The target was an HTH luxR-type domain-containing protein from Paracoccaceae.

Target sequence: MTALPPNAFTAHGSMGLHVMAAMAHFGTSRLSEREAEVAQLILQGHSSKVIARMLGNSPETVKVFRKRIHTKLGLATSAELFSLFLAALCAAPHGSTDDPLIHLN

Starting nanobody binder, numbered sequentially along the chain: QVQLQESGGGLVQPGGSLRLSCAASGSSISDYNVGWYRQPPGKQREWVATIWTDGSTKYADSVKGRFAISRDNAKNTVYLQMNDLKPEDTAVYYCNAWNPRDNSWGQGTQVTVSS

Computed backbone of the complex, before any changes:
Amino acid sequence: MTALPPNAFTAHGSMGLHVMAAMAHFGTSRLSEREAEVAQLILQGHSSKVIARMLGNSPETVKVFRKRIHTKLGLATSAELFSLFLAALCAAPHGSTDDPLIHLN
Amino acid sequence: QVQLQESGGGLVQPGGSLRLSCAASGSSISDYNVGWYRQPPGKQREWVATIWTDGSTKYADSVKGRFAISRDNAKNTVYLQMNDLKPEDTAVYYCNAWNPRDNSWGQGTQVTVSS
Repeated sequence: MTALPPNAFTAHGSMGLHVMAAMAHFGTSRLSEREAEVAQLILQGHSSKVIARMLGNSPETVKVFRKRIHTKLGLATSAELFSLFLAALCAAPHGSTDDPLIHLN
Repeated sequence: QVQLQESGGGLVQPGGSLRLSCAASGSSISDYNVGWYRQPPGKQREWVATIWTDGSTKYADSVKGRFAISRDNAKNTVYLQMNDLKPEDTAVYYCNAWNPRDNSWGQGTQVTVSS
């Protein structure tokens, strides 16, 4: 499955706007700005090689970011990153412009 | 499983200071990333500050320069020093500690800034 390009999501209806806002702010309360950017690209389905190309980094540099993201978010596996996003999306109020992670219990 | 208890809240005049404590028991707080969050009256929870296990910190723009988060592993406690308090800082403040195996919240402490 080919990963979607950045900002490929189209805001249709209230759910689409909610997903776009949540993705745009995901991780900003728990990660550095660069780490949040990488986390958002991972969630959009980009491989480490593609992320490295997009950001002008080596794949090894992206691997270091992935490890730091997991540590800072308290994750054991890559699958947990996507699950965390979905949980945060469900918890975040409609129309919020903050990191959805702040609304998790 | 870590258990967290916030303390240090209270009523304070604008411009005043308070230090909040997040005391941990059941586990060493040194193994956890810790964040402070607040819920103003009638509003949604918002992020305030984070301290990671390596000691690095990050702050919300609304509190930068006024608040300082710190960690004292010997006392098993994380602090939030709040200076130059404003009425908009009025909220219930919560600490949250997390790592790959655990995610715990305290019960909250009320901070009221009123003239």

All structures and binding outcomes described here were computed, and none was checked by experiment.

The first trial, Trp98Asp, was predicted to weaken binding relative to the starting design, the initial baseline. In the binder's CDR3, Trp98 had packed against target Arg30 and Leu73 and hydrogen-bonded to the backbone of target Lys72. The variant could not be placed reliably on the target, suggesting that a small carboxylate was no substitute for the broad indole ring.

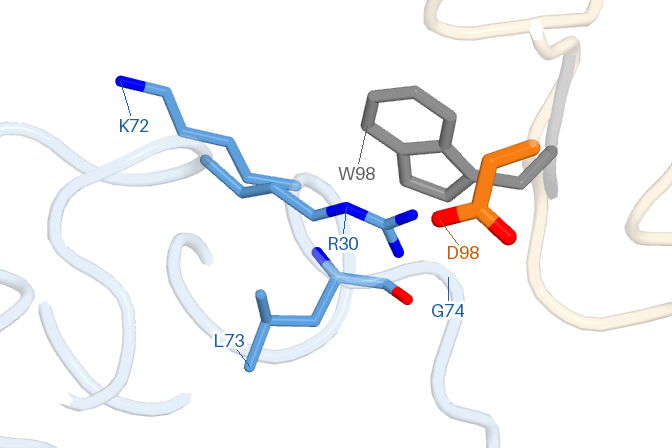
Trp98Asp laid onto the earlier design's pose near target Arg30, Lys72, Leu73 and Gly74, with the old side chain gray, the new one orange and target residues blue. These views use one predicted model apiece and draw its polar contacts as dashes; a bond that most other predictions lack is treated as absent in the text.

The Trp98Arg variant was expected to associate with the target less readily than the baseline, and its binding mode was uncertain. Arginine offered length and hydrogen-bond donors but no aromatic ring, which probably left target Arg30 and Leu73 without a suitable packing partner.

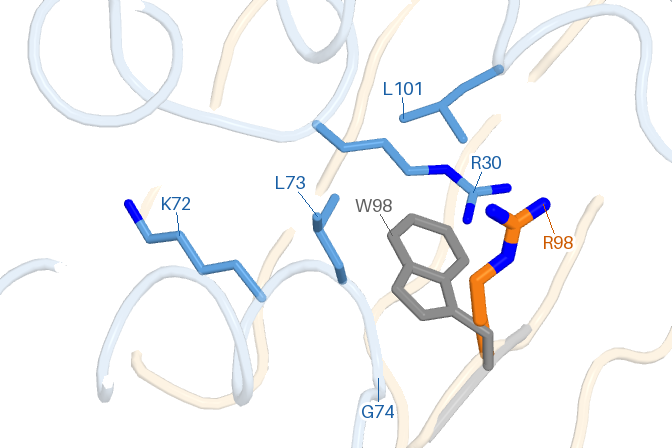
Trp98Arg laid onto the earlier design's pose, with target Arg30, Lys72, Leu73, Gly74 and Leu101.

After Asn33Tyr, the binder was modelled as holding the target more loosely. Asn33, in CDR1, had hydrogen-bonded to the backbone of target Thr71 and Lys72. No dependable pose emerged for the variant, plausibly because tyrosine could not reproduce the short-range bonds of the compact amide.

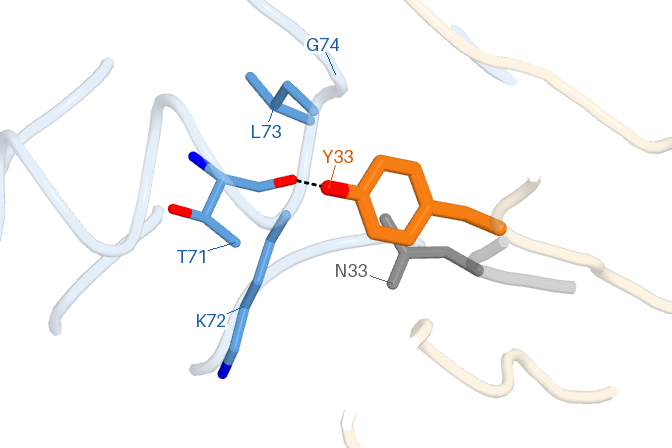
Asn33Tyr beside target Thr71, Lys72, Leu73 and Gly74.

Asn96Tyr yielded a binder with a weaker predicted grip than the baseline. The CDR3 asparagine had formed a hydrogen bond to target Arg30, whereas the variant had no well-defined position on the target. The bulk of the ring may have been difficult to accommodate.

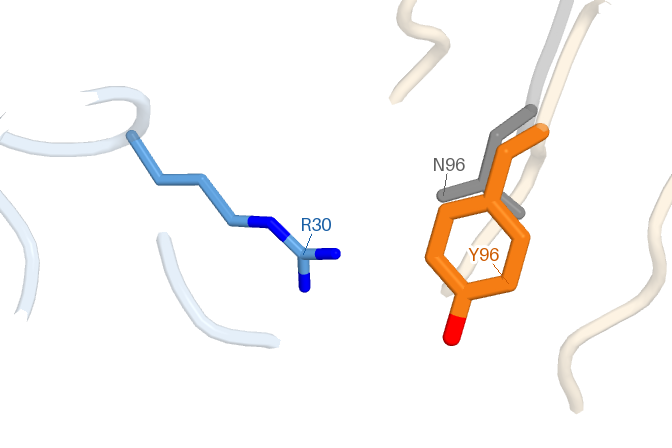
Asn96Tyr beside target Arg30.

Trp52Asp came out ahead in the predictions and became the baseline. In CDR2, Trp52 had packed against target Arg30 and Lys72 and hydrogen-bonded to the Arg30 backbone, while the aspartate only grazed Lys72. Elsewhere, binder Lys58 gained packing against target Leu31, and binder Asn96 lost its bond to Arg30, so that bond was evidently dispensable. The contacts alone did not explain the gain, although a negative charge may have suited the two basic target residues.

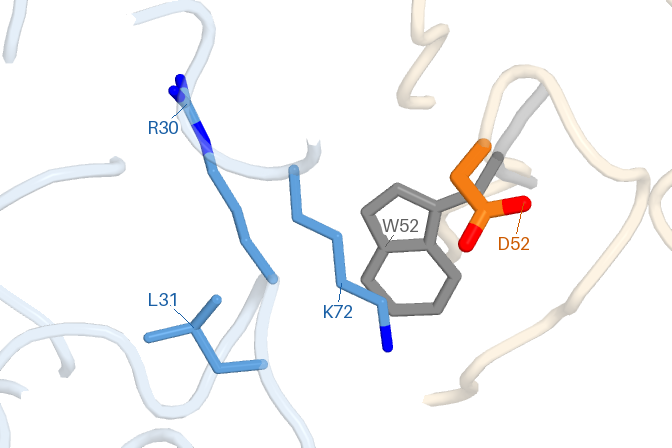
Trp52Asp with target Arg30, Leu31 and Lys72.

The computed effect of Asn99Ser on binding was an improvement, and the mutation was carried forward. Both side chains at this CDR3 position made only marginal contact with target Gly74, and binder Pro100 lost a packing contact with target Ala76. Nothing in these contacts accounted for the result.

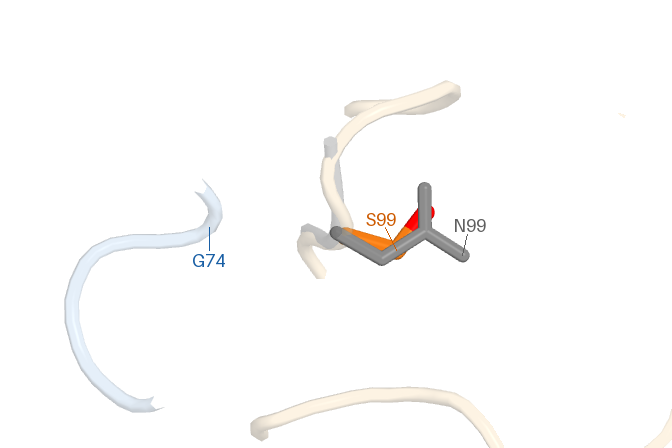
Asn99Ser next to target Gly74.

Pro100His was predicted to strengthen binding and joined the baseline. The CDR3 proline had rested on target Gly74 and Leu75, whereas histidine packed against Ala76 in the same target loop. Binder Arg45 also gained packing against target Ile102, as did binder Trp98 against target Leu73. Removing the proline's backbone constraint may have let the binder settle more closely on these hydrophobic residues.

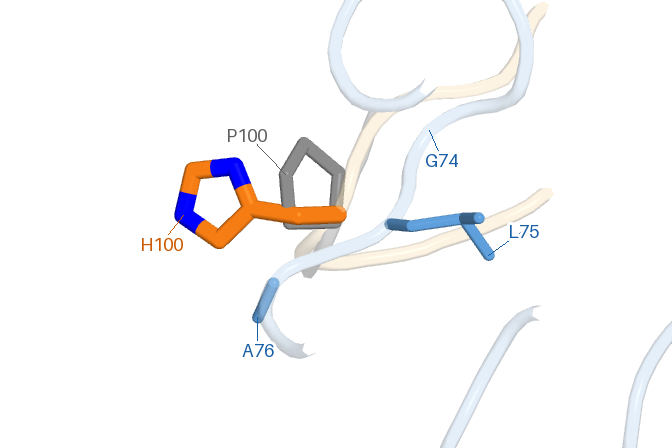
Pro100His alongside target Gly74, Leu75 and Ala76.

The Asn33Gly variant was expected to associate far less readily than the baseline, and no reliable complex was obtained. Asn33 had been packing against target Lys72 as well as bonding to the backbone of Thr71 and Lys72. With both a larger residue and the smallest one faring worse, the position appeared to depend on the size and hydrogen bonding of the amide.

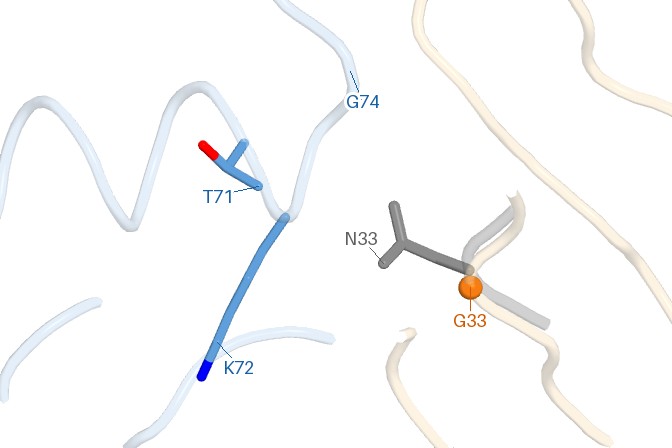
Asn33Gly with target Thr71, Lys72 and Gly74.

After Asp52Glu, the modelled hold on the target was much looser. In the baseline, binder Asp52 by now packed against target Lys72 and formed a salt bridge with it. Glutamate preserved the charge, yet the variant's pose was uncertain. Negative charge was therefore not sufficient, and the extra methylene probably misplaced the carboxylate.

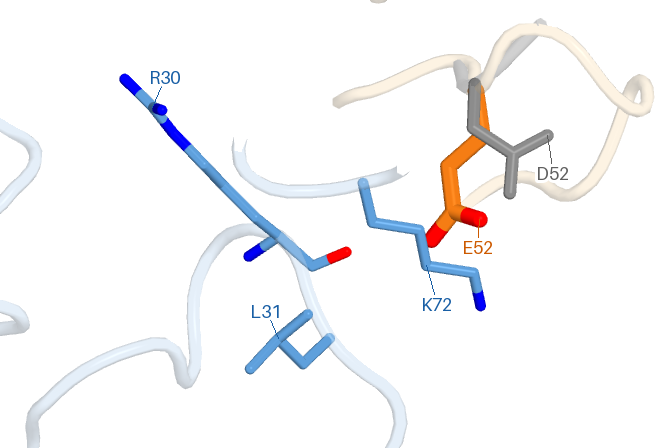
Asp52Glu laid onto the earlier design's pose, with target Arg30, Leu31 and Lys72.

His100Glu gave a binder predicted to grip the target far less firmly. Glutamate still packed against target Ala76, while binder Arg45 exchanged its packing on target Ile102 for a hydrogen bond to the backbone of target His103. These modest shifts did not readily explain so large a drop, though a carboxylate may have been poorly suited to the nonpolar stretch from Gly74 to Ala76.

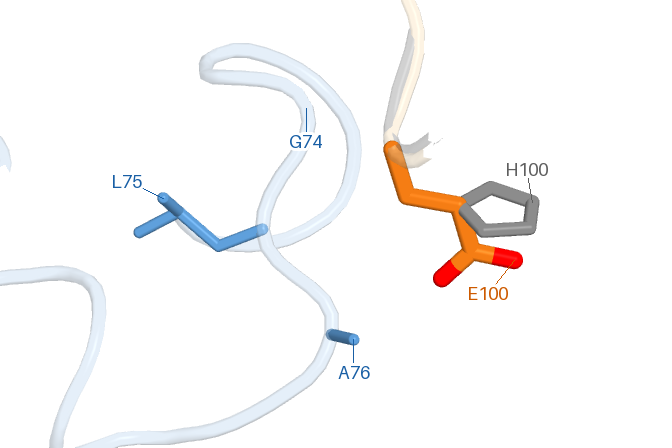
His100Glu alongside target Gly74, Leu75 and Ala76.

Lys58Tyr fell far behind the baseline in predicted binding. The CDR2 lysine had hydrogen-bonded to the backbone of target Thr28 and packed against Leu31, and the variant could not be positioned with any certainty. A slender, flexible chain ending in an amine presumably fitted this target loop better than a rigid ring.

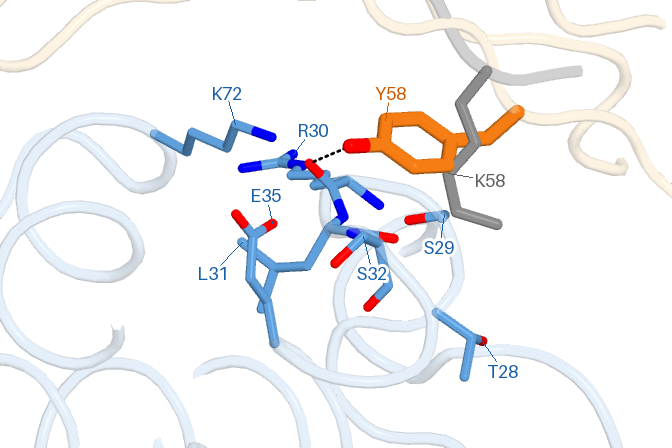
Lys58Tyr among target Thr28, Ser29, Arg30, Leu31, Ser32, Glu35 and Lys72.

The computed effect of Trp98Lys was a large reduction in binding. Trp98 had retained its packing on target Arg30 and Leu73 and its bond to the Lys72 backbone, whereas the lysine variant lacked a trustworthy pose. Like arginine, lysine supplied no aromatic surface, and it may also have been repelled by the basic target residues.

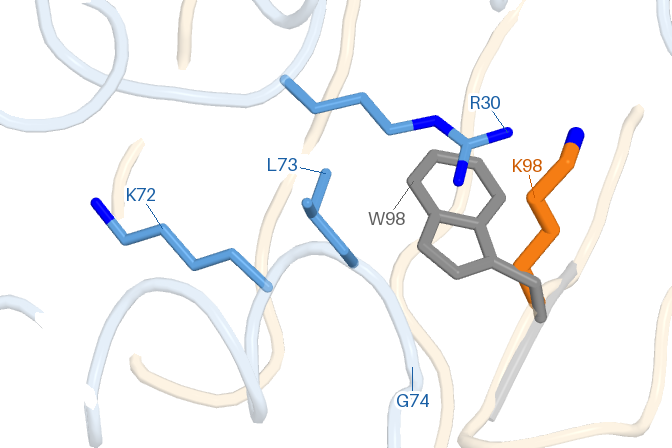
Trp98Lys laid onto the earlier design's pose, with target Arg30, Lys72, Leu73 and Gly74.

Trp98Asn was predicted to make binding much weaker, again without a settled binding mode. Because asparagine is neutral, charge alone could not explain the losses at this position. The common factor appeared to be removal of the indole, which both covered target Arg30 and Leu73 and bonded to the Lys72 backbone.

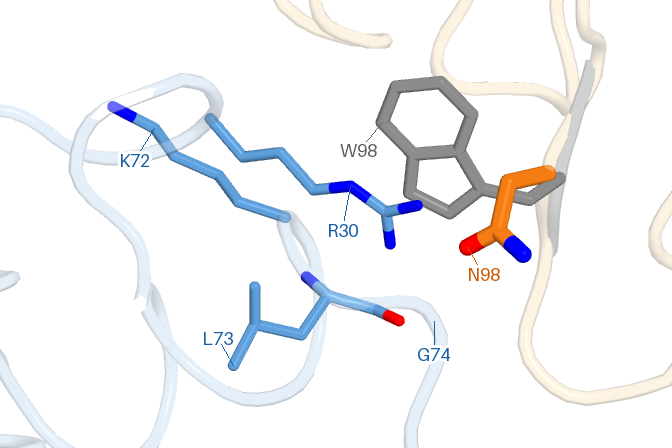
Trp98Asn laid onto the earlier design's pose, with target Arg30, Lys72, Leu73 and Gly74.

The Asn103Arg variant was expected to associate more readily and was adopted as the baseline. The CDR3 asparagine had only brushed Asn105, the last residue of the target chain, whereas arginine hydrogen-bonded to its backbone. Binder Arg45 lost its own bond to that residue. The longer side chain probably reached the chain end more easily, and the exchange of bonds appeared favorable on balance.

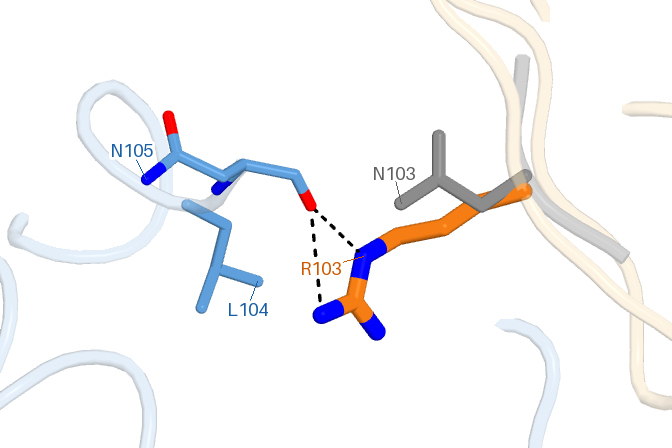
Asn103Arg near target Leu104 and Asn105.

After Thr53Val, the binder was modelled as holding the target about as tightly as the baseline did, and the mutation was not kept. Threonine and valine, similar in shape, both made minimal contact with target Thr71. The hydroxyl at this CDR2 position thus seemed to contribute little.

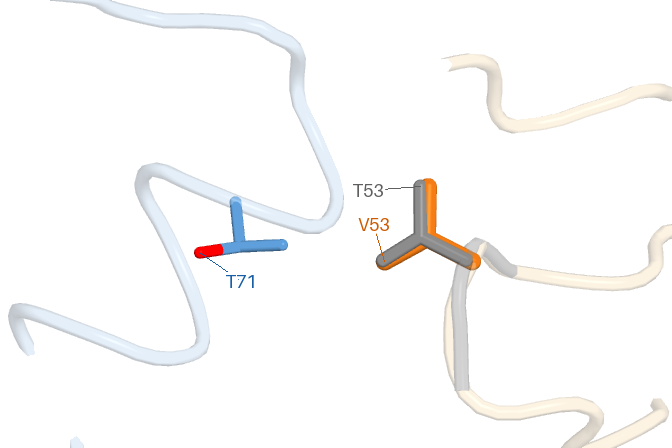
Thr53Val next to target Thr71.

Trp98Asn, repeated on the baseline that now carried Arg103, again gave a far weaker predicted grip and no credible pose. The added bond to the target's chain end evidently did not compensate for removing the tryptophan's contacts with target Arg30, Lys72 and Leu73.

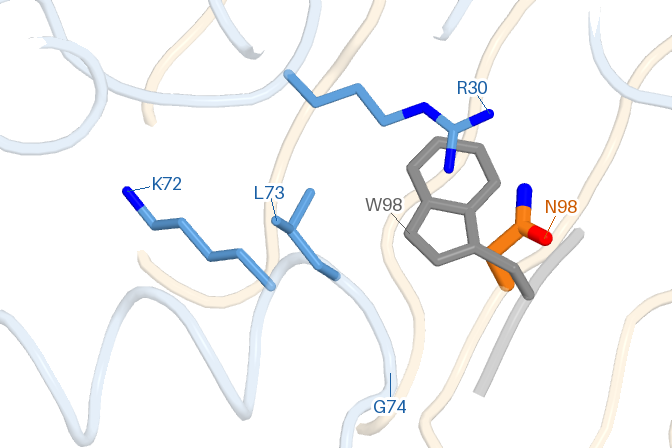
Trp98Asn with target Arg30, Lys72, Leu73 and Gly74.

The best design overall was Trp52Asp/Asn99Ser/Pro100His/Asn103Arg. It was predicted to bind far better than the starting design, and its interface was modelled with confidence.

Final binder sequence: QVQLQESGGGLVQPGGSLRLSCAASGSSISDYNVGWYRQPPGKQREWVATIDTDGSTKYADSVKGRFAISRDNAKNTVYLQMNDLKPEDTAVYYCNAWSHRDRSWGQGTQVTVSS

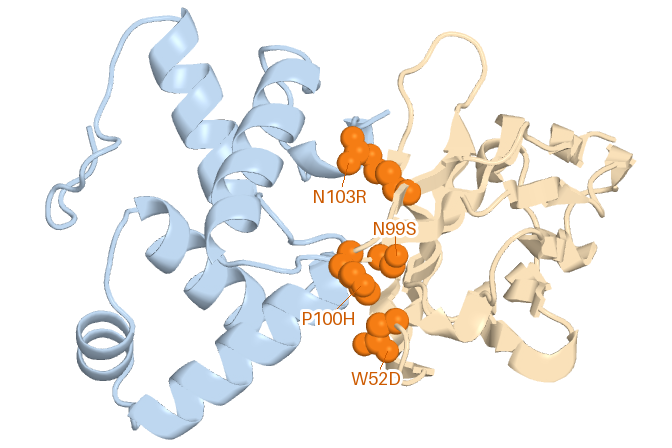
The whole final complex, with the target pale blue, the binder pale orange and the side chains that differ from the start shown as orange spheres.

The predictions favored a binder that combined hydrogen bonds to the target backbone with packing on a few side chains. Around target Arg30 and Thr71 to Leu73, they favored tryptophan at binder position 98, a compact amide at 33 and aspartate at 52, which paired with target Lys72. They also favored lysine at 58 against target Thr28 and Leu31, histidine at 100 against target Ala76, and arginine at 103 reaching target Asn105. Serine was preferred at 99 for no evident reason, and position 53 accepted threonine or valine.

Several other binder residues carried the modelled interface but were never varied, so their requirements remained untested. Framework Tyr37, Arg45 and Trp47 packed on target Ile102, Gln44 on target Pro93, and Trp105 on target Asn105. Arg45 and Trp105 also bonded to the backbone near the target's chain end, while Trp47 and CDR2 Thr50 bonded to that of target Ser29.

The predictions argued against charged or small polar replacements for binder Trp98, glycine at 33, tyrosine at 33, 58 or 96, and glutamate at 52 or 100. They favored side chains whose length and shape matched the site, since conserving charge alone did not preserve predicted binding.